Recognition of the toxin RelE by a designed nanobody

The target was RelE, the toxin of a bacterial toxin-antitoxin pair, or addiction module, from Pseudomonadota. The binding site lay mainly on its helices and a neighbouring strand, where hydrophobic side chains sat alongside polar and charged ones.

Target sequence: MMLPVVYRRRAQQDLVVAFDWFEEQRAQLGDEFLEAVQSTFRTIELYPEMFAVVHDEVRRAIVPRFPFAVFYLVEPRRTVVLRVLHTARNPALWPAARRRVR

Starting nanobody sequence: EVQLVESGGGVVQPGRSLRLSCAASGFSLKPYGMHWVRQAPGKGLEWIGNIDWFGNTKYNPSLKSLVTISRDDSTNTLYLQMNSLRAEDTAIYYCAREDVDIESEGVFDYWGKGTLVTVSS

This is the structural model for those sequences.
């Protein structure tokens, strides 16, 4: 049986902020982003332990085609999405966001 | 500009069903948590339920057997299905968008103008 995804309010806020930013870049790009995130959530539900732990039991799943990752925990009866963040938000590993002049 | 416009209200007989619509414009409702709230004459606001971007729904326990919330992303429209209507369901029904852009909690940043449902025999 799959472990249903639930998500915290901060992850919802992450999604809205990212969606709005992508829509500002190109119409329907936000929809494409949400489809990729939805696919990632479905994979997490089916295979909760597929993605590696990166810190303190928090696992990180890469969103296909977008520079975003889903950070989540596995609990006995559910998975809990904590954040959906741009991969460049980790300055030690992905310094590309720090090189953007915007 | 962000707008929410409810429709589908009117006079209905007890026992009937009714579906309300909430047309969103100026934003895509897809990534947002969307809520239905009602206000009966002379009463305070009563939360009905919500639906989130992932399709999860939650309902007021007192209403959960009588209502269903859904949405159609292709038409940017939120729906409230109400069944077995009673006179106590007479109210103005509002849709509302959950505010997630600030550090406020339990706040709706945009509301519709409401649609009146009168249940009368």
């Amino acid at each position: 049986m799959m472990l249903p995804v639930v998500y915290r309010r901060r992850a919802q806020q992450d999604l809205v902020v990212a969606f709005d930013w992508f829509e500002e870049q190109r119409a329907q790009l936000g929809d494409e982003f949400l489809e990729a995130v939805q696919s990632t959530f479905r994979t997490i539900e089916l295979y909760p332990e597929m993605f590696a732990v990166v810190h303190d039991e928090v696992r990180r799943a890469i969103v296909p085609r977008f520079p975003f990752a889903v950070f989540y925990l596995v609990e006995p009866r559910r998975t809990v999405v904590l954040r959906v963040l741009h991969t460049a938000r980790n300055p030690a590993l992905w310094p590309a966001a720090r090189r953007r002049v915007r | 500009e962000v707008q929410l416009v409810e429709s589908g209200g009117g006079v209905v007989q007890p026992g009937r069903s009714l579906r309300l619509s909430c047309a969103a414009s100026g934003f895509s409702l897809k990534p947002y948590g969307m809520h239905w709230v009602r206000q009966a004459p002379g009463k305070g606001l009563e939360w009905i339920g919500n639906i989130d971007w992932f399709g999860n729904t939650k309902y007021n326990p007192s209403l959960k057997s009588l209502v269903t919330i859904s949405r159609d992303d292709s038409t940017n429209t939120l729906y409230l299905q109400m069944n077995s209507l009673r006179a106590e369901d007479t109210a103005i029904y509002y849709c509302a968008r959950e505010d997630v852009d600030i550090e406020s909690e339990g706040v709706f940043d945009y509301w519709g103008k409401g649609t009146l449902v009168t249940v009368s025999s």

All structures and changes in binding described here were computed, and none was confirmed by measurement.

In the starting complex, the nanobody's CDR1 loop lay against target Gln12, Val16, Phe19 and Leu34. CDR2 covered target Tyr7, Leu15 and the stretch from Val37 to Glu45, while CDR3 reached target Arg9, Gln12, Gln13 and Val16. Each design made one substitution in the current lead, which at first was the starting nanobody.

G33D placed an aspartate in CDR1, where Gly33 had only grazed target Gln12. The prediction was that binding went down, and the lead was unchanged. The variant could not be placed reliably on the target, so its contacts were unknown. A charged side chain may have been hard to accommodate where there had been only a hydrogen.

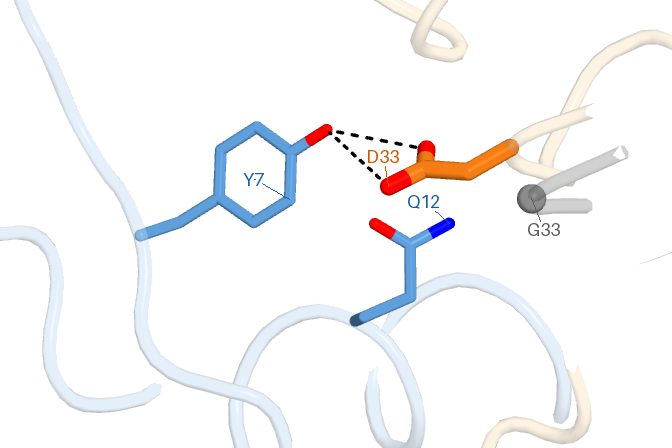
G33D is shown with the old residue in gray, the new side chain in orange, and target Tyr7 and Gln12 in blue. Only one of the repeated predictions is pictured each time, with dashes for its possible hydrogen bonds; some don't hold up in repeat predictions, and the text doesn't count them.

F54Q replaced a CDR2 phenylalanine that had rested against target Gln38, Phe41, Arg42 and Glu45. Set against the current lead, the variant was far superior in predicted binding, and it became the lead. Gln54 kept only the contact with target Gln38. Binder Lys30 moved from target Leu34 to Phe19 and Asp31, binder Ile102 met target Arg9, and binder Glu98 lost its salt bridge to that arginine. Binder Asp52 also eased away from target Tyr7. The rigid ring may have kept the loops from settling well, despite its wider contact.

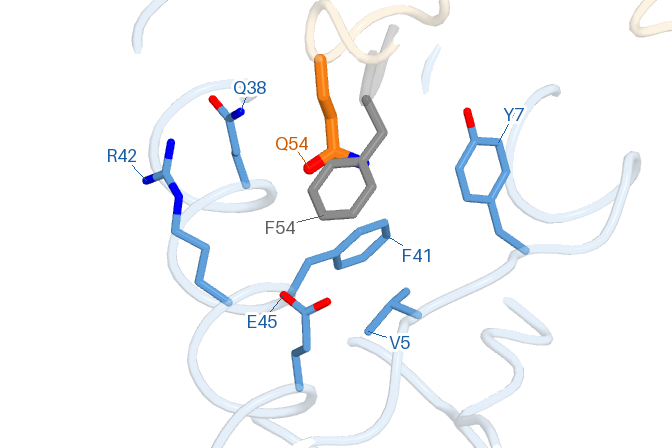
F54Q is shown with target Gln38, Phe41, Arg42 and Glu45.

D52Y altered Asp52 of CDR2, which was now in marginal contact with target Tyr7. On examination, it was predicted to reduce binding greatly, and it was dropped. No dependable bound arrangement emerged. An aromatic ring was probably too large for the space the short aspartate occupied.

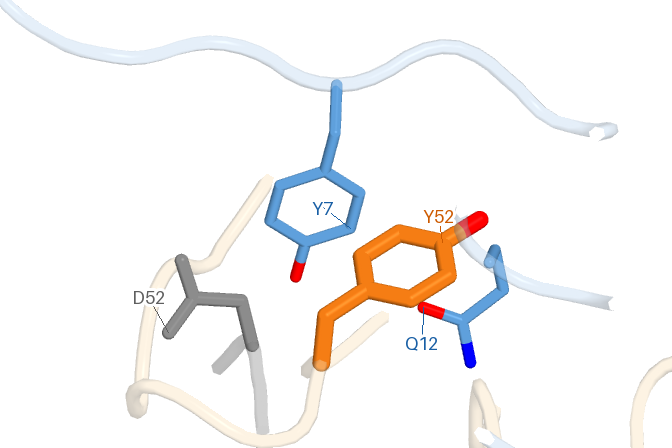
D52Y is shown with target Tyr7 and Gln12.

In CDR3, D101T changed an aspartate that shared a backbone hydrogen bond with target Arg9. With this substitution present, the nanobody's hold was expected to loosen, so Asp101 stayed. Thr101 lacked the bond and merely brushed target Gln13. Binder Ile102 lost its packing against target Arg9 and Arg10, as did binder Gln54 against target Gln38. The branched threonine may have reshaped the loop, and it removed a negative charge near the target's arginines.

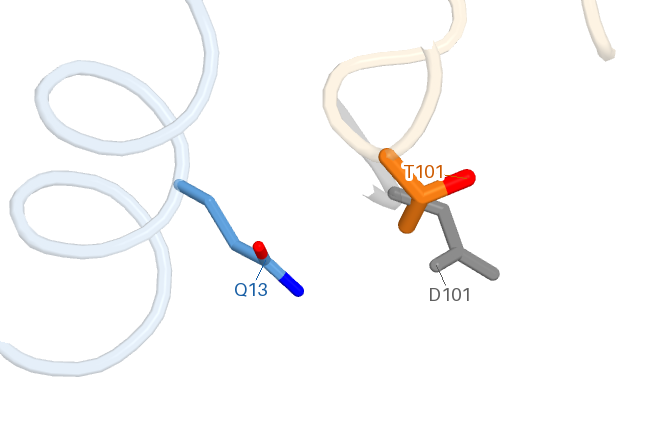
D101T is shown with target Gln13.

S104N enlarged another CDR3 residue that had a backbone hydrogen bond with target Arg9. The variant's modelled grip was much looser than before, and serine was retained. Asn104 scarcely reached the arginine, and binder Gly106 lost its own backbone bond to it. New packing of binder Glu105 on target Arg9 and binder Asp52 on target Tyr7 evidently did not compensate. A small side chain seemed necessary for the loop to present its backbone to the arginine.

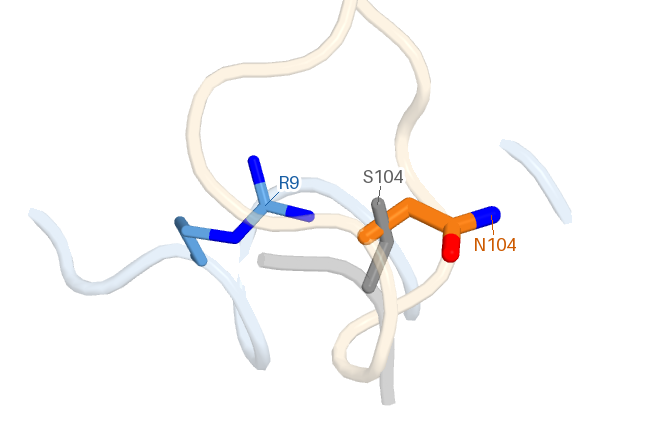
S104N is shown with target Arg9.

D52K reversed the charge of the CDR2 aspartate that lightly touched target Tyr7. The computed verdict was a steep fall in binding, and the lead stood. The model gave no trustworthy placement. Lysine's length, its positive charge or both may have been at fault, although the similar result with tyrosine pointed toward size.

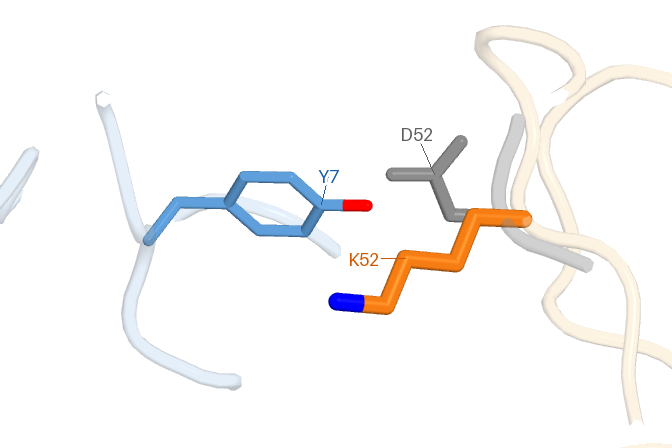
D52K is shown with target Tyr7.

D99T replaced a CDR3 aspartate linked to target Arg9 by a backbone hydrogen bond. Compared with the current lead, its predicted binding was superior, and it was carried forward with F54Q. Thr99 made only faint contact with the arginine, and nothing was gained elsewhere, so the contacts did not explain the result. A compact, neutral side chain may have suited the conformation of the loop.

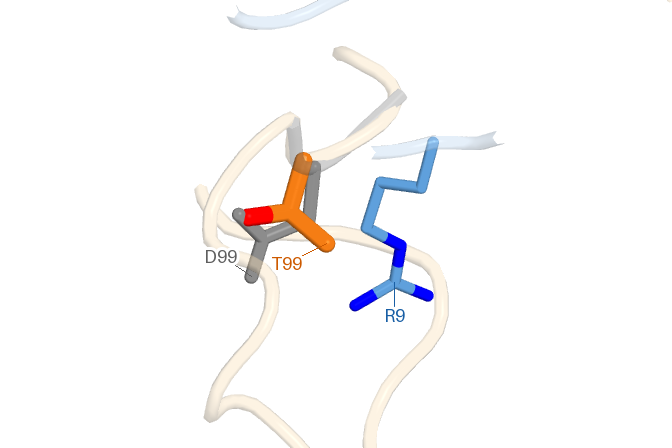
D99T is shown with target Arg9.

T99M exchanged that threonine, just within reach of target Arg9, for methionine. When modelled, it reduced binding sharply, and Thr99 remained. Met99 restored the backbone hydrogen bond and also packed against the arginine, so added contact was again a poor guide. The long, flexible side chain may have supported the loop less well than a short, branched one.

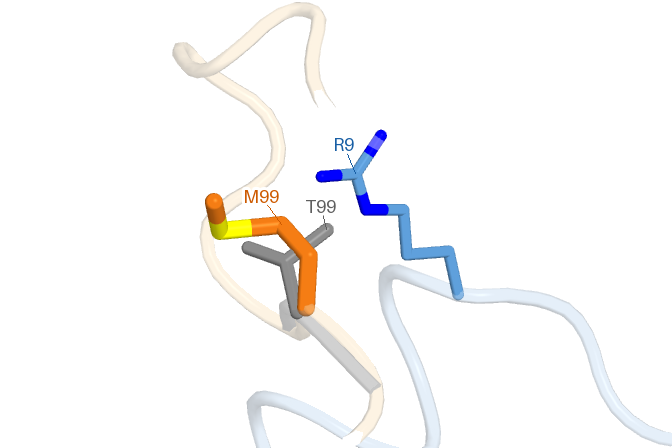
T99M is shown with target Arg9.

W53Q replaced the CDR2 tryptophan that lay against target Tyr7, Leu15, Leu34, Val37, Gln38 and Phe41. With glutamine there, the hold was predicted to loosen greatly, and the substitution was discarded. No bound position could be assigned with confidence. The broad indole had covered a mostly hydrophobic patch, which a smaller, polar amide presumably could not fill.

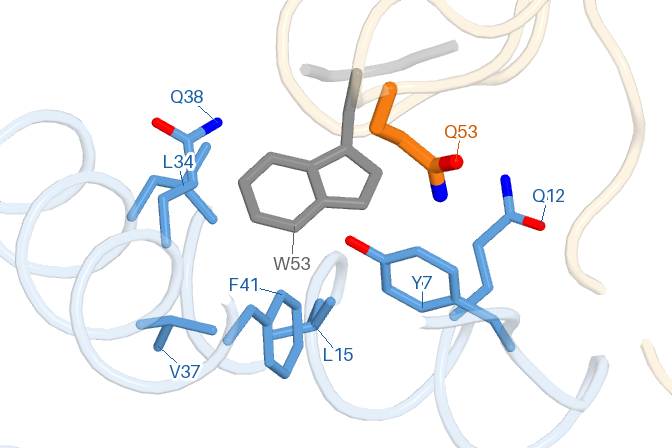
W53Q is shown with target Tyr7, Leu15, Leu34, Val37, Gln38 and Phe41.

Y32K changed the CDR1 tyrosine that leaned on target Val16. The predicted grip was far looser than before, so tyrosine was kept. The geometry of the complex was left uncertain. A flexible, charged lysine was probably a poor replacement for an aromatic ring beside a nonpolar valine.

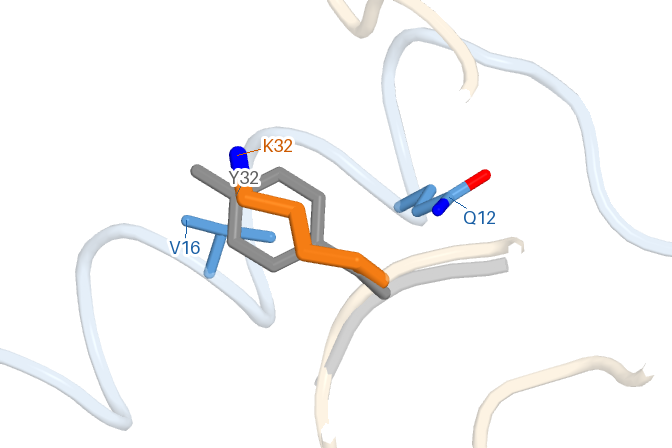
Y32K is shown with target Gln12 and Val16.

K30R altered a CDR1 lysine that touched target Phe19 and Asp31 and formed a salt bridge with the latter. The prediction was that binding went up, and this design became the lead. Arg30 kept the salt bridge and the contact with target Phe19, and it also reached target Leu34. Its longer side chain and flat guanidinium group probably covered more nonpolar surface while preserving the charge pair.

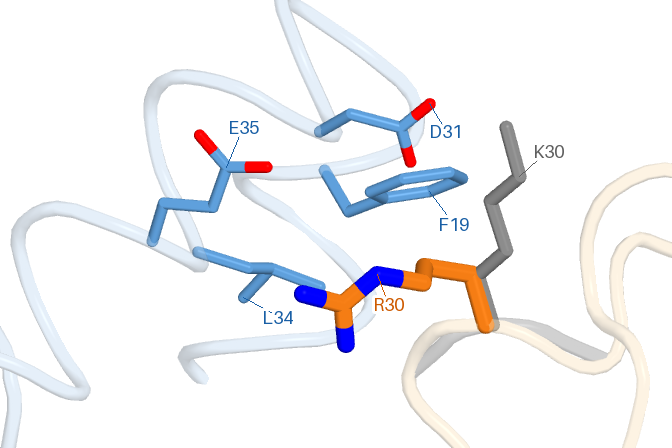
K30R is shown with target Phe19, Asp31, Leu34 and Glu35.

P31T replaced the adjacent CDR1 proline, which sat against target Val16 and Phe19 and had a backbone hydrogen bond with target Gln12. Beside the current lead, the variant was far inferior in computed binding and was set aside. Thr31 kept those contacts and added target Leu34. Binder Trp53, however, left target Leu34 and Val37, met Gln12, and hydrogen bonded to Tyr7 in place of binder Asp52. Binder Glu98 regained its salt bridge with target Arg9. Proline's rigidity may have helped seat the nanobody with its tryptophan on the hydrophobic patch.

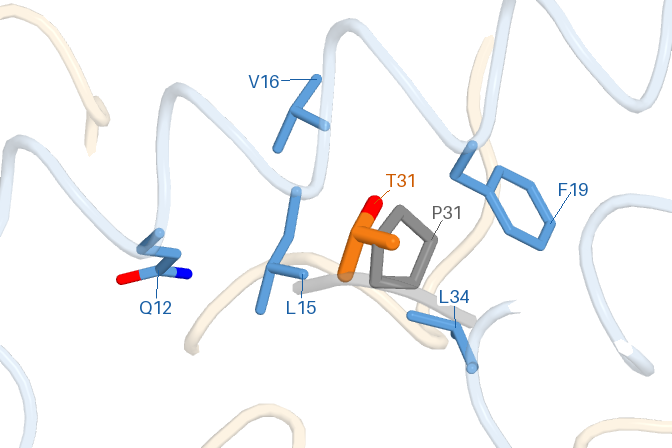
P31T is shown with target Gln12, Val16, Phe19 and Leu34.

I102M varied a CDR3 isoleucine that lay along target Arg9 and Arg10. On examination, it made little difference to predicted binding, and the lead kept isoleucine. Met102 touched the same arginines, which suggested that either nonpolar shape could serve there.

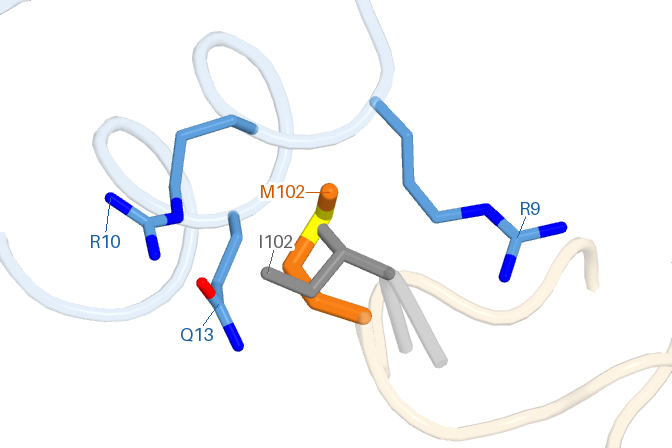
I102M is shown with target Arg9, Arg10 and Gln13.

P31F put an aromatic ring in place of binder Pro31, the partner of target Gln12, Val16 and Phe19. With phenylalanine present, the hold was expected to loosen severely, and proline stayed. The variant had no reliable modelled position. Crowding was possible, but the result with threonine suggested that losing proline's backbone constraint was costly in itself.

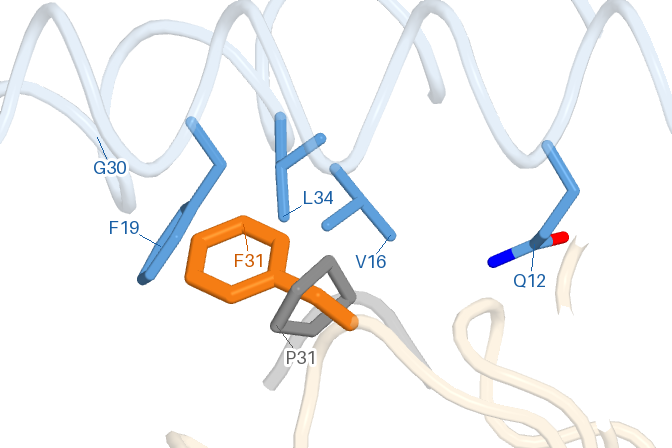
The P31F variant is laid onto the earlier design's pose, with target Gln12, Val16, Phe19 and Leu34.

G106I added a branched side chain to CDR3, where Gly106 had a backbone hydrogen bond with target Arg9. The computed grip was much looser than before, and glycine was retained. Ile106 pressed against the arginine but lacked the bond. Glycine's small size and conformational freedom probably allowed an interaction that nonpolar contact could not replace.

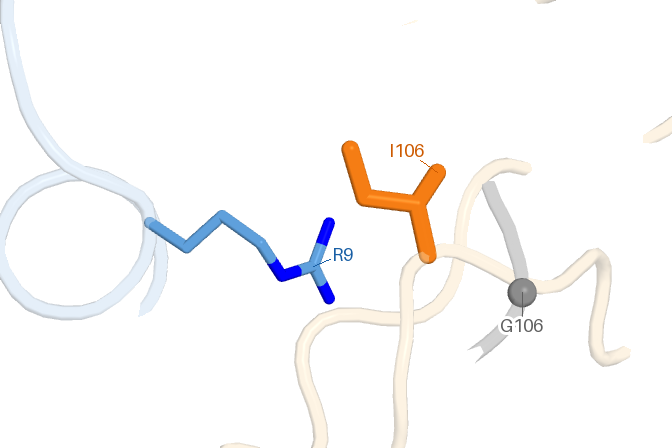
G106I is shown with target Arg9.

Q54L exchanged the CDR2 glutamine resting on target Gln38 for leucine. The prediction was that binding stayed about level, and Gln54 remained. Leu54 touched target Phe41 as well as Gln38. Since polar and nonpolar residues of similar size fared alike, the earlier gain at this position probably owed more to removing phenylalanine than to adding an amide.

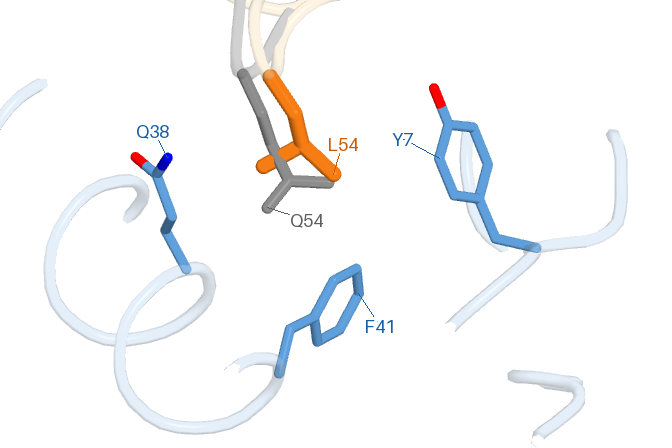
Q54L is shown with target Tyr7, Gln38 and Phe41.

The best design overall carried K30R, F54Q and D99T. It had a confidently modelled interface and was predicted to bind far better than the starting nanobody.

Final nanobody sequence: EVQLVESGGGVVQPGRSLRLSCAASGFSLRPYGMHWVRQAPGKGLEWIGNIDWQGNTKYNPSLKSLVTISRDDSTNTLYLQMNSLRAEDTAIYYCARETVDIESEGVFDYWGKGTLVTVSS

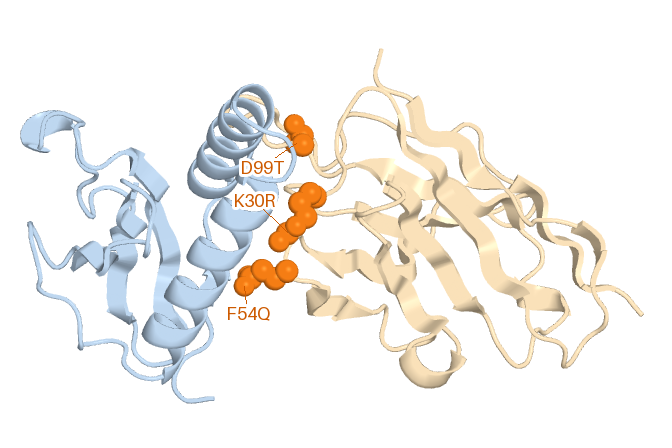
The final complex is shown with the target in pale blue, the nanobody in pale orange, and the side chains that differ from the start as orange spheres.

Taken together, the predictions favored a binder that covered the hydrophobic face of RelE while making backbone hydrogen bonds with target Arg9. In CDR2, they favored the large aromatic Trp53 on the patch around target Leu34, Val37 and Phe41. It was best flanked by the short Asp52, hydrogen bonded to target Tyr7 in the final model, and by a medium-sized glutamine or leucine at position 54. In CDR1, they favored Pro31 and Tyr32 against target Val16, with Arg30 pairing with target Asp31 while lying on target Phe19 and Leu34. In CDR3, they favored Asp101, Ser104 and Gly106 for the bonds with target Arg9, a compact threonine at position 99, and isoleucine or methionine at 102.

The predictions argued against phenylalanine at binder position 54, long or bulky residues at 52 and 99, larger residues at 33, 104 and 106, and the tested replacements of Pro31, Tyr32, Trp53 and Asp101. Extra contact alone did not ensure better predicted binding, which appeared to depend on side chains that fitted the surface without disturbing the loops.